# Side-chain changes in a nanobody against a VOC domain-containing protein

The target was a VOC domain-containing protein, or possibly one domain of it.

Target sequence: MSCRISEIVVDARDPERLARFWSDVLGFVELSREDGAIEIGPASGFGGPQPTLLFIPVAEPTPGKLRLHFDVNPTDGDQERELTRLLELGARPTDVGQADSASWHVLADPEGNEFCLLRRRLDQL

Starting nanobody, numbered sequentially rather than by an antibody scheme: EVQLVESGGGLVQAGGSLRLFCAASGFILGEIFTAWLRQAPGKRREWVALIFKSGKAFYADSVKDRFTISRDNAKNTVSLQMNSLKPEDTAIYFCARFTDDGSGLWGQGTQVTVSS

All structures and all effects of sequence changes were computed predictions, not measurements.

## Leucine in place of Phe98

The first mutant put leucine in place of Phe98, a residue in the binder's CDR3 loop that rested against the target's Leu87 and Glu88. For predicted binding, the change was inconsequential, and the starting sequence remained the working design.

Leucine kept the contact with Leu87 but lost Glu88, suggesting that a smaller hydrophobic side chain could do the essential work here.

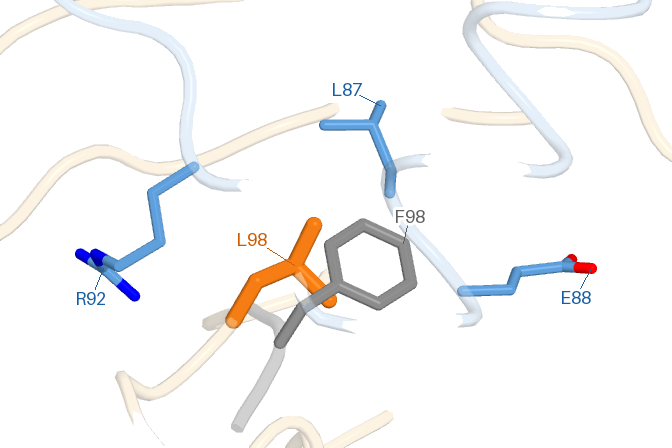
Leucine (orange) in place of the binder's Phe98 (gray), with target residues Leu87, Glu88 and Arg92 in blue. In every panel, a dashed line is a polar contact in that particular model; the description keeps to bonds found in a majority of the models.

## Valine in place of Gly102

Gly102 in CDR3, which only grazed the target's Glu88, Leu89 and Gly90, was changed to valine. In a word, the predicted effect was neutral, and glycine stayed.

Valine made only glancing contact with Leu89. A hydrophobic group generally helps when it becomes buried, and this one apparently found little cover.

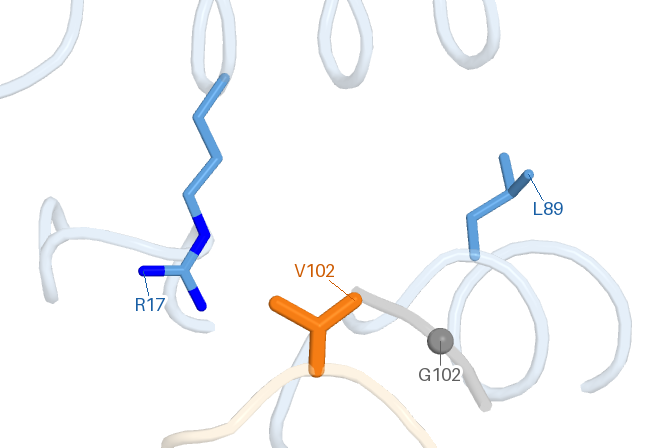
Valine in place of Gly102 near target Arg17 and Leu89, with the old binder laid onto the new pose.

## Alanine in place of Gly102

The same lightly touching glycine was next changed to alanine. With alanine in place, the binder matched the working design in the predictions, and the change was not kept.

The new methyl group settled against the target's Leu89, but this small contact seemed to add little.

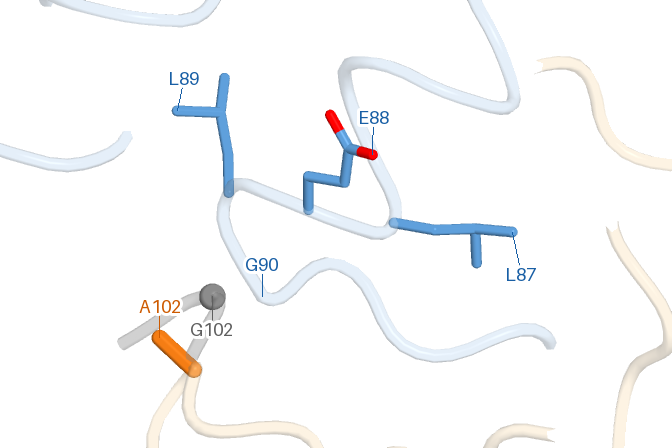
Alanine in place of Gly102, with target Leu87, Glu88, Leu89 and Gly90.

## Glutamine in place of Ser103

This mutant carried glutamine in place of Ser103, a CDR3 residue with no lasting contact with the target. The change made little difference to predicted binding and was left behind.

Despite its longer reach, glutamine found no steady partner either, which probably explained the result.

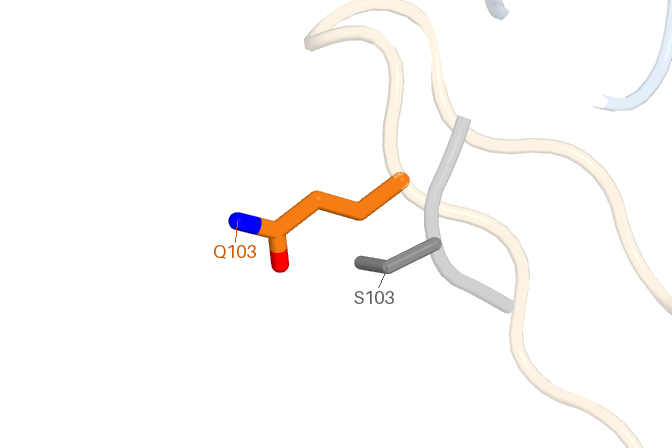
Glutamine in place of Ser103, with no target residue near enough to draw.

## Serine in place of Lys56

Serine replaced Lys56 in CDR2, which formed a salt bridge with the target's Asp95 and a hydrogen bond to the backbone of its Gln98. The computed verdict was neutral, so lysine stayed.

Serine made a hydrogen bond to Asp95. A neutral donor could apparently stand in for a positive charge beside this carboxylate.

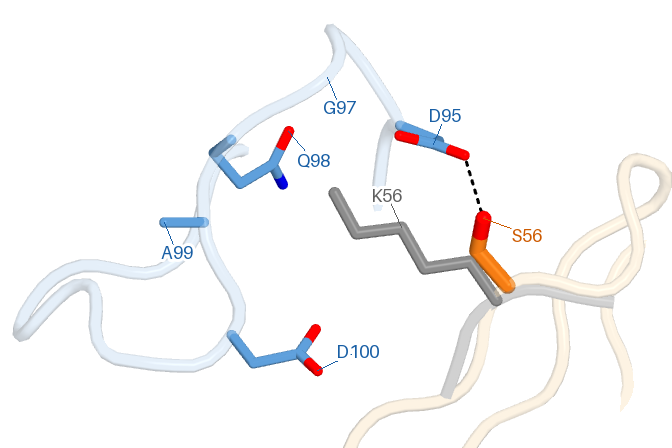
Serine in place of Lys56, with target Asp95, Gly97, Gln98, Ala99 and Asp100.

## Tyrosine in place of Ile32

Ile32 in CDR1, which had no consistent partner on the target, was changed to tyrosine. The mutant was predicted to bind about as well as the working design and was not adopted.

Tyrosine did not engage the target either. Elsewhere, a backbone hydrogen bond appeared between the binder's Asp101 and the target's Arg17, without evident benefit.

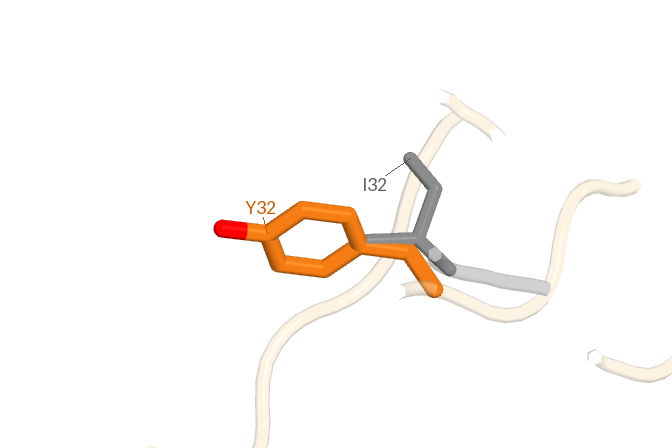
Tyrosine in place of Ile32, with no target residue close enough to show.

## Glycine in place of Asp100

The binder's Asp100, in CDR3, formed salt bridges with the target's Arg17 and Arg92. Putting glycine in its place was inconsequential for modelled binding, and aspartate was retained.

Both salt bridges disappeared, while the glycine backbone made a hydrogen bond to Arg17. Charged groups must shed some water to pair up, so these bridges may have offered little net gain.

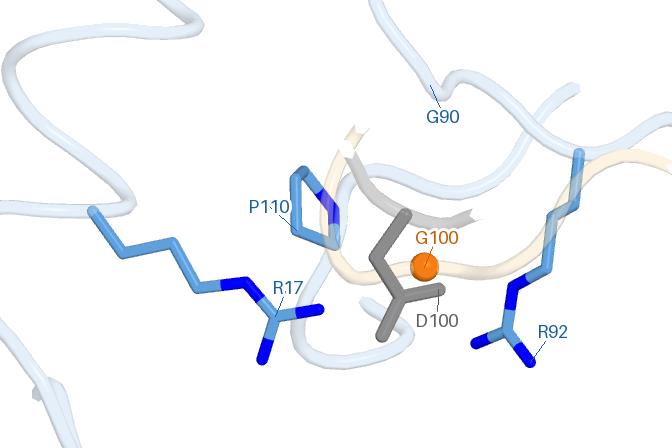
Glycine in place of the binder's Asp100, with target Arg17, Gly90, Arg92 and Pro110.

## Tyrosine in place of Phe98

Tyrosine in place of the binder's Phe98 added a hydroxyl to the ring that lay against target Leu87 and Glu88. In a word, the prediction was worse, and phenylalanine stayed.

The mutant could not be placed on the target with confidence, so its contacts offered no explanation. Since leucine had been tolerated, one possibility was that the site accepted nonpolar groups but had no room or partner for a hydroxyl.

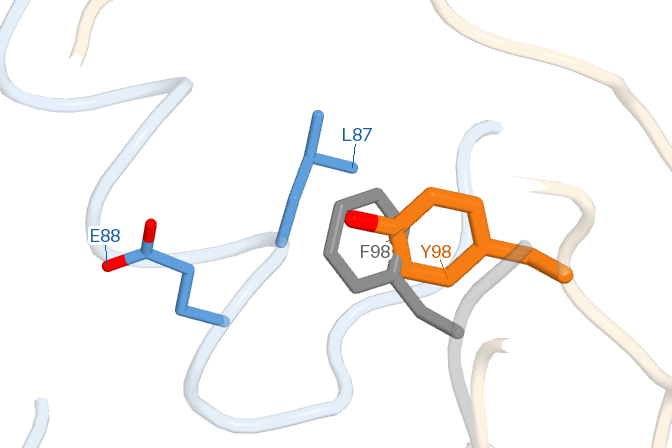
Tyrosine in place of Phe98, with target Leu87 and Glu88.

## Leucine in place of Phe52

Leucine replaced Phe52 in CDR2, whose ring lay along the target's Pro93, Thr94 and Asp95. With leucine in place, the binder was predicted to outperform the working design, and it took over that role.

Leucine touched the same residues, and the binder's Lys56 now also pressed against Asp95. The smaller side chain may have let CDR2 fit more comfortably against this target loop while preserving hydrophobic contact.

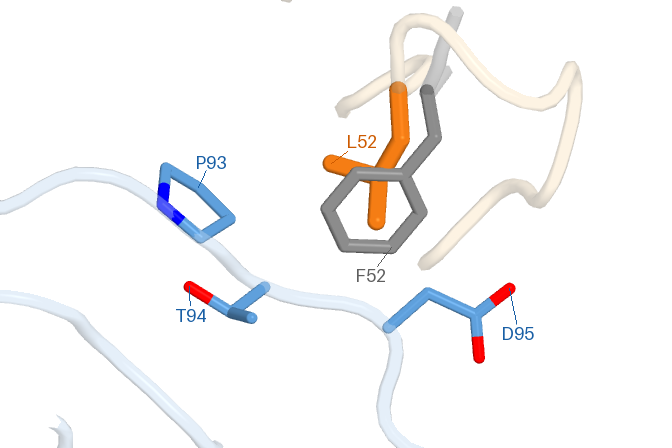
Leucine in place of Phe52, with target Pro93, Thr94 and Asp95.

## Arginine in place of Leu50

On the design carrying Leu52, arginine replaced Leu50, a CDR2 residue that leaned on the target's Pro93. For predicted binding, the change was very harmful, and it was discarded.

No reliable arrangement of the complex emerged. A plausible reading was that a long, charged side chain fitted poorly against the nonpolar proline ring, where it would lose water without gaining a compensating partner.

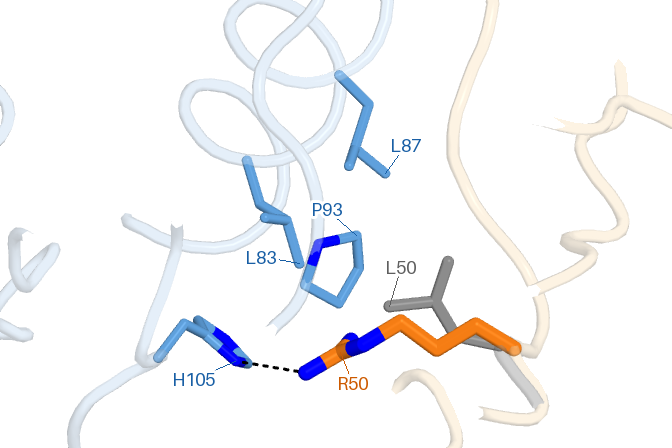
Arginine in place of Leu50, with target Leu83, Leu87, Pro93 and His105.

## Leucine in place of Phe33

Phe33 in CDR1, which spanned the target's Leu87, Arg92 and Pro93, was changed to leucine. The computed result was far worse, and the working design stood.

Leucine reached only Pro93. In the binder's framework, Ala60 came against the target's Glu80, and Glu46 drew near that same negative charge. Repulsion or an awkward fit of the branched side chain might have contributed, but the contacts did not settle the cause.

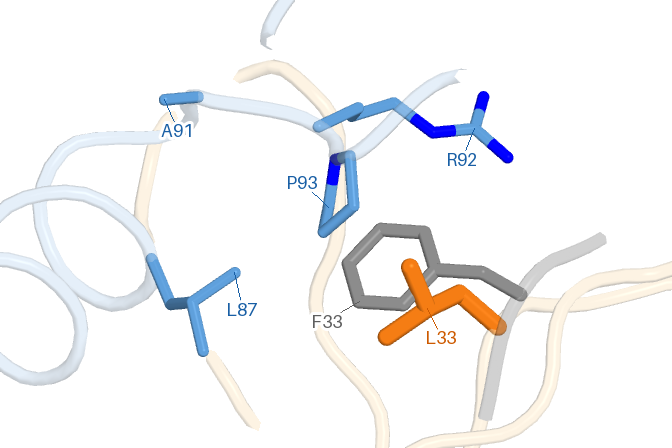
Leucine in place of Phe33, with target Leu87, Ala91, Arg92 and Pro93.

## Alanine in place of Phe33

Alanine in place of the binder's Phe33 cut the side chain that touched target Leu87, Arg92 and Pro93 down to a methyl group. This mutant outperformed the working design in the predictions, and Ala33 was carried forward with Leu52.

Alanine also touched only Pro93, so losing the ring's other contacts could not alone explain leucine's result. The binder's Ser54, Lys56 and Phe58 gained close contacts with the target's Asp95, Asp100 and His105, respectively. Meanwhile, Lys56 lost a salt bridge to target Asp100, and the binder's Leu52 and Phe98 eased away from target Thr94 and Glu88. A very small side chain may have allowed the interface to resettle in a way that leucine obstructed.

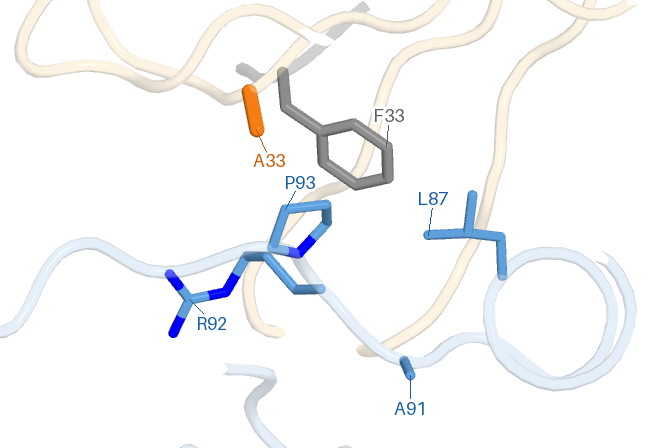
Alanine in place of Phe33, with target Leu87, Ala91, Arg92 and Pro93.

## Threonine in place of Ala57

Threonine replaced Ala57, a CDR2 residue without a stable target contact. The change was inconsequential for predicted binding and was dropped.

Threonine likewise made no steady contact. Although both of its neighbors in the chain touched the target, this position probably faced away.

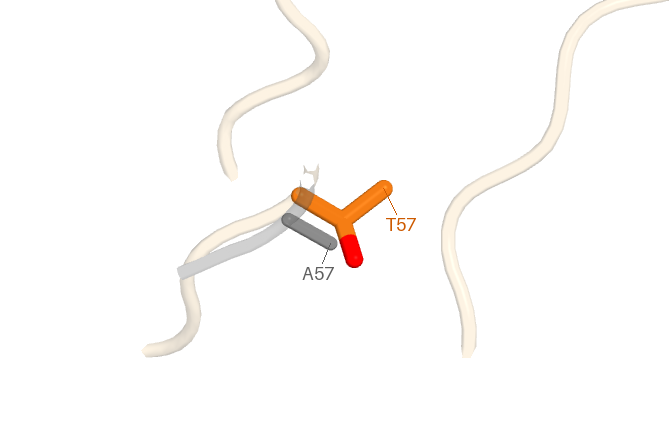
Threonine in place of Ala57, with no target residue within drawing range.

## Tyrosine in place of Asp100

The binder's Asp100, which by now formed a salt bridge only with target Arg92, was changed to tyrosine. The predicted outcome, in a word, was worse, so aspartate stayed.

Tyrosine lay against Arg92, while the binder's Phe98 lost its own contact with that arginine. Because glycine had been tolerated in an earlier design, the ring's bulk may have mattered more than the missing charge.

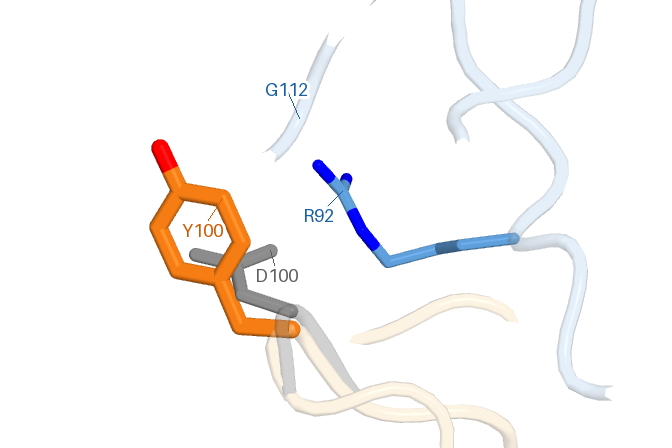
Tyrosine in place of the binder's Asp100, with target Arg92 and Gly112.

## Leucine in place of Asp100

Leucine then replaced the same binder aspartate, the salt-bridge partner of target Arg92. With leucine in place, the binder was predicted to underperform the working design, and it was set aside.

Leucine too traded the salt bridge for simple contact with Arg92. Taken together, the variants suggested that large hydrophobic groups suited this charged neighborhood poorly, though glycine had been tried before Leu52 and Ala33 were present.

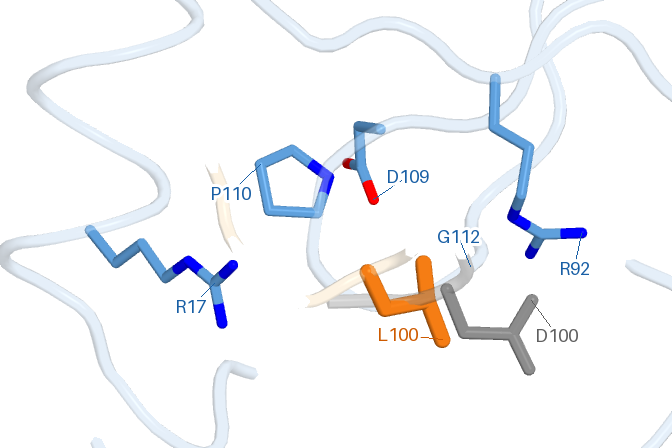
Leucine in place of the binder's Asp100, with target Arg17, Arg92, Asp109, Pro110 and Gly112.

## Serine in place of Thr99

Thr99 in CDR3, which just brushed the target's Arg92, was changed to serine. Expected binding was essentially unaffected, and threonine was kept.

Serine brushed Arg92 in the same way, so threonine's extra methyl group seemed to contribute little.

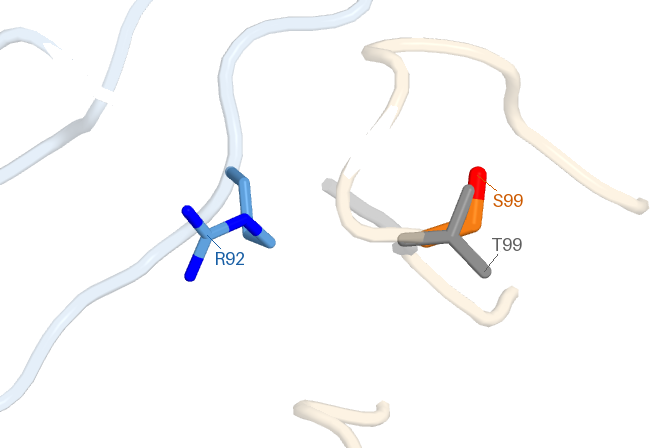
Serine in place of Thr99, with target Arg92.

## Phenylalanine in place of Leu29

Phenylalanine replaced Leu29, a CDR1 residue that made no sustained contact with the target. The prediction came out better, and Phe29 joined the working design.

Phenylalanine had no steady target contact either, but the surroundings of target Arg92 changed. The binder's Ile32 now rested against it, and the backbones of binder Thr99 and Asp100 formed hydrogen bonds with it, while the Asp100 salt bridge disappeared. Binder Asp101 also lost its backbone hydrogen bond to target Arg17, and binder Ser54 sat less snugly against target Asp95. The ring probably acted indirectly, perhaps by altering how CDR1 and CDR3 were held.

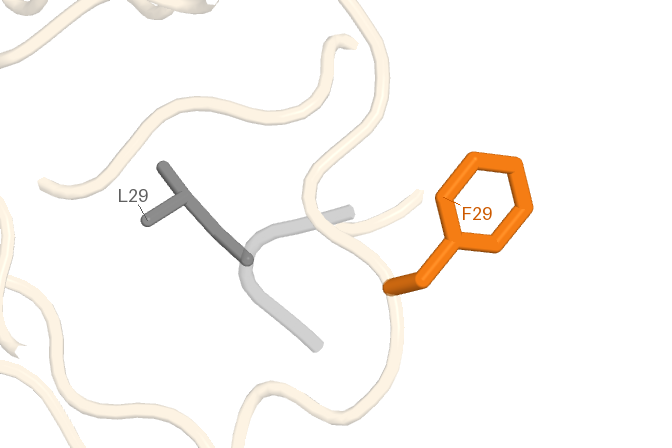
Phenylalanine in place of Leu29, with the old binder laid onto the new pose and no target residue near enough to draw.

## The resulting design

The best design carried phenylalanine in place of Leu29, alanine in place of Phe33 and leucine in place of Phe52. Its predicted binding was far better than that of the starting nanobody, and its interface was modelled with confidence.

Final sequence: EVQLVESGGGLVQAGGSLRLFCAASGFIFGEIATAWLRQAPGKRREWVALILKSGKAFYADSVKDRFTISRDNAKNTVSLQMNSLKPEDTAIYFCARFTDDGSGLWGQGTQVTVSS

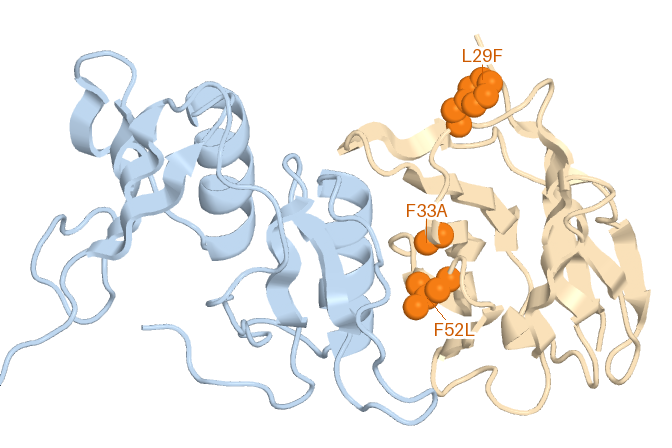
The whole final complex, with the target in pale blue, the binder in pale orange and the changed side chains Phe29, Ala33 and Leu52 as orange spheres.

## What the predictions favored against this target

The predictions favored compact, nonpolar side chains around the target's Pro93: alanine at binder position 33 and leucine at 50 and 52. Binder position 98 suited a hydrophobic residue, phenylalanine or leucine, against target Leu87. Away from the contact surface, phenylalanine was preferred to leucine at 29.

Polar contacts flanked this patch. The target's Asp95 was met by hydrogen-bond donors at binder positions 54 and 56, with either lysine or serine serving at 56. The target's Arg92 was held by the CDR3 backbone at 99 and 100 and by the binder's Ile32 and Phe98.

The framework also carried part of the interface. Its Trp47 lay against target Glu80, Leu83, Thr84 and His105, and its Trp106 against target Glu88, while its Arg45 and Asp61 formed salt bridges with target Glu88 and Arg119. These positions were never varied, so their preferences remained unknown.

The changes to avoid, according to the predictions, were above all arginine at binder position 50 and leucine at 33, followed by tyrosine at 98 and tyrosine or leucine at 100.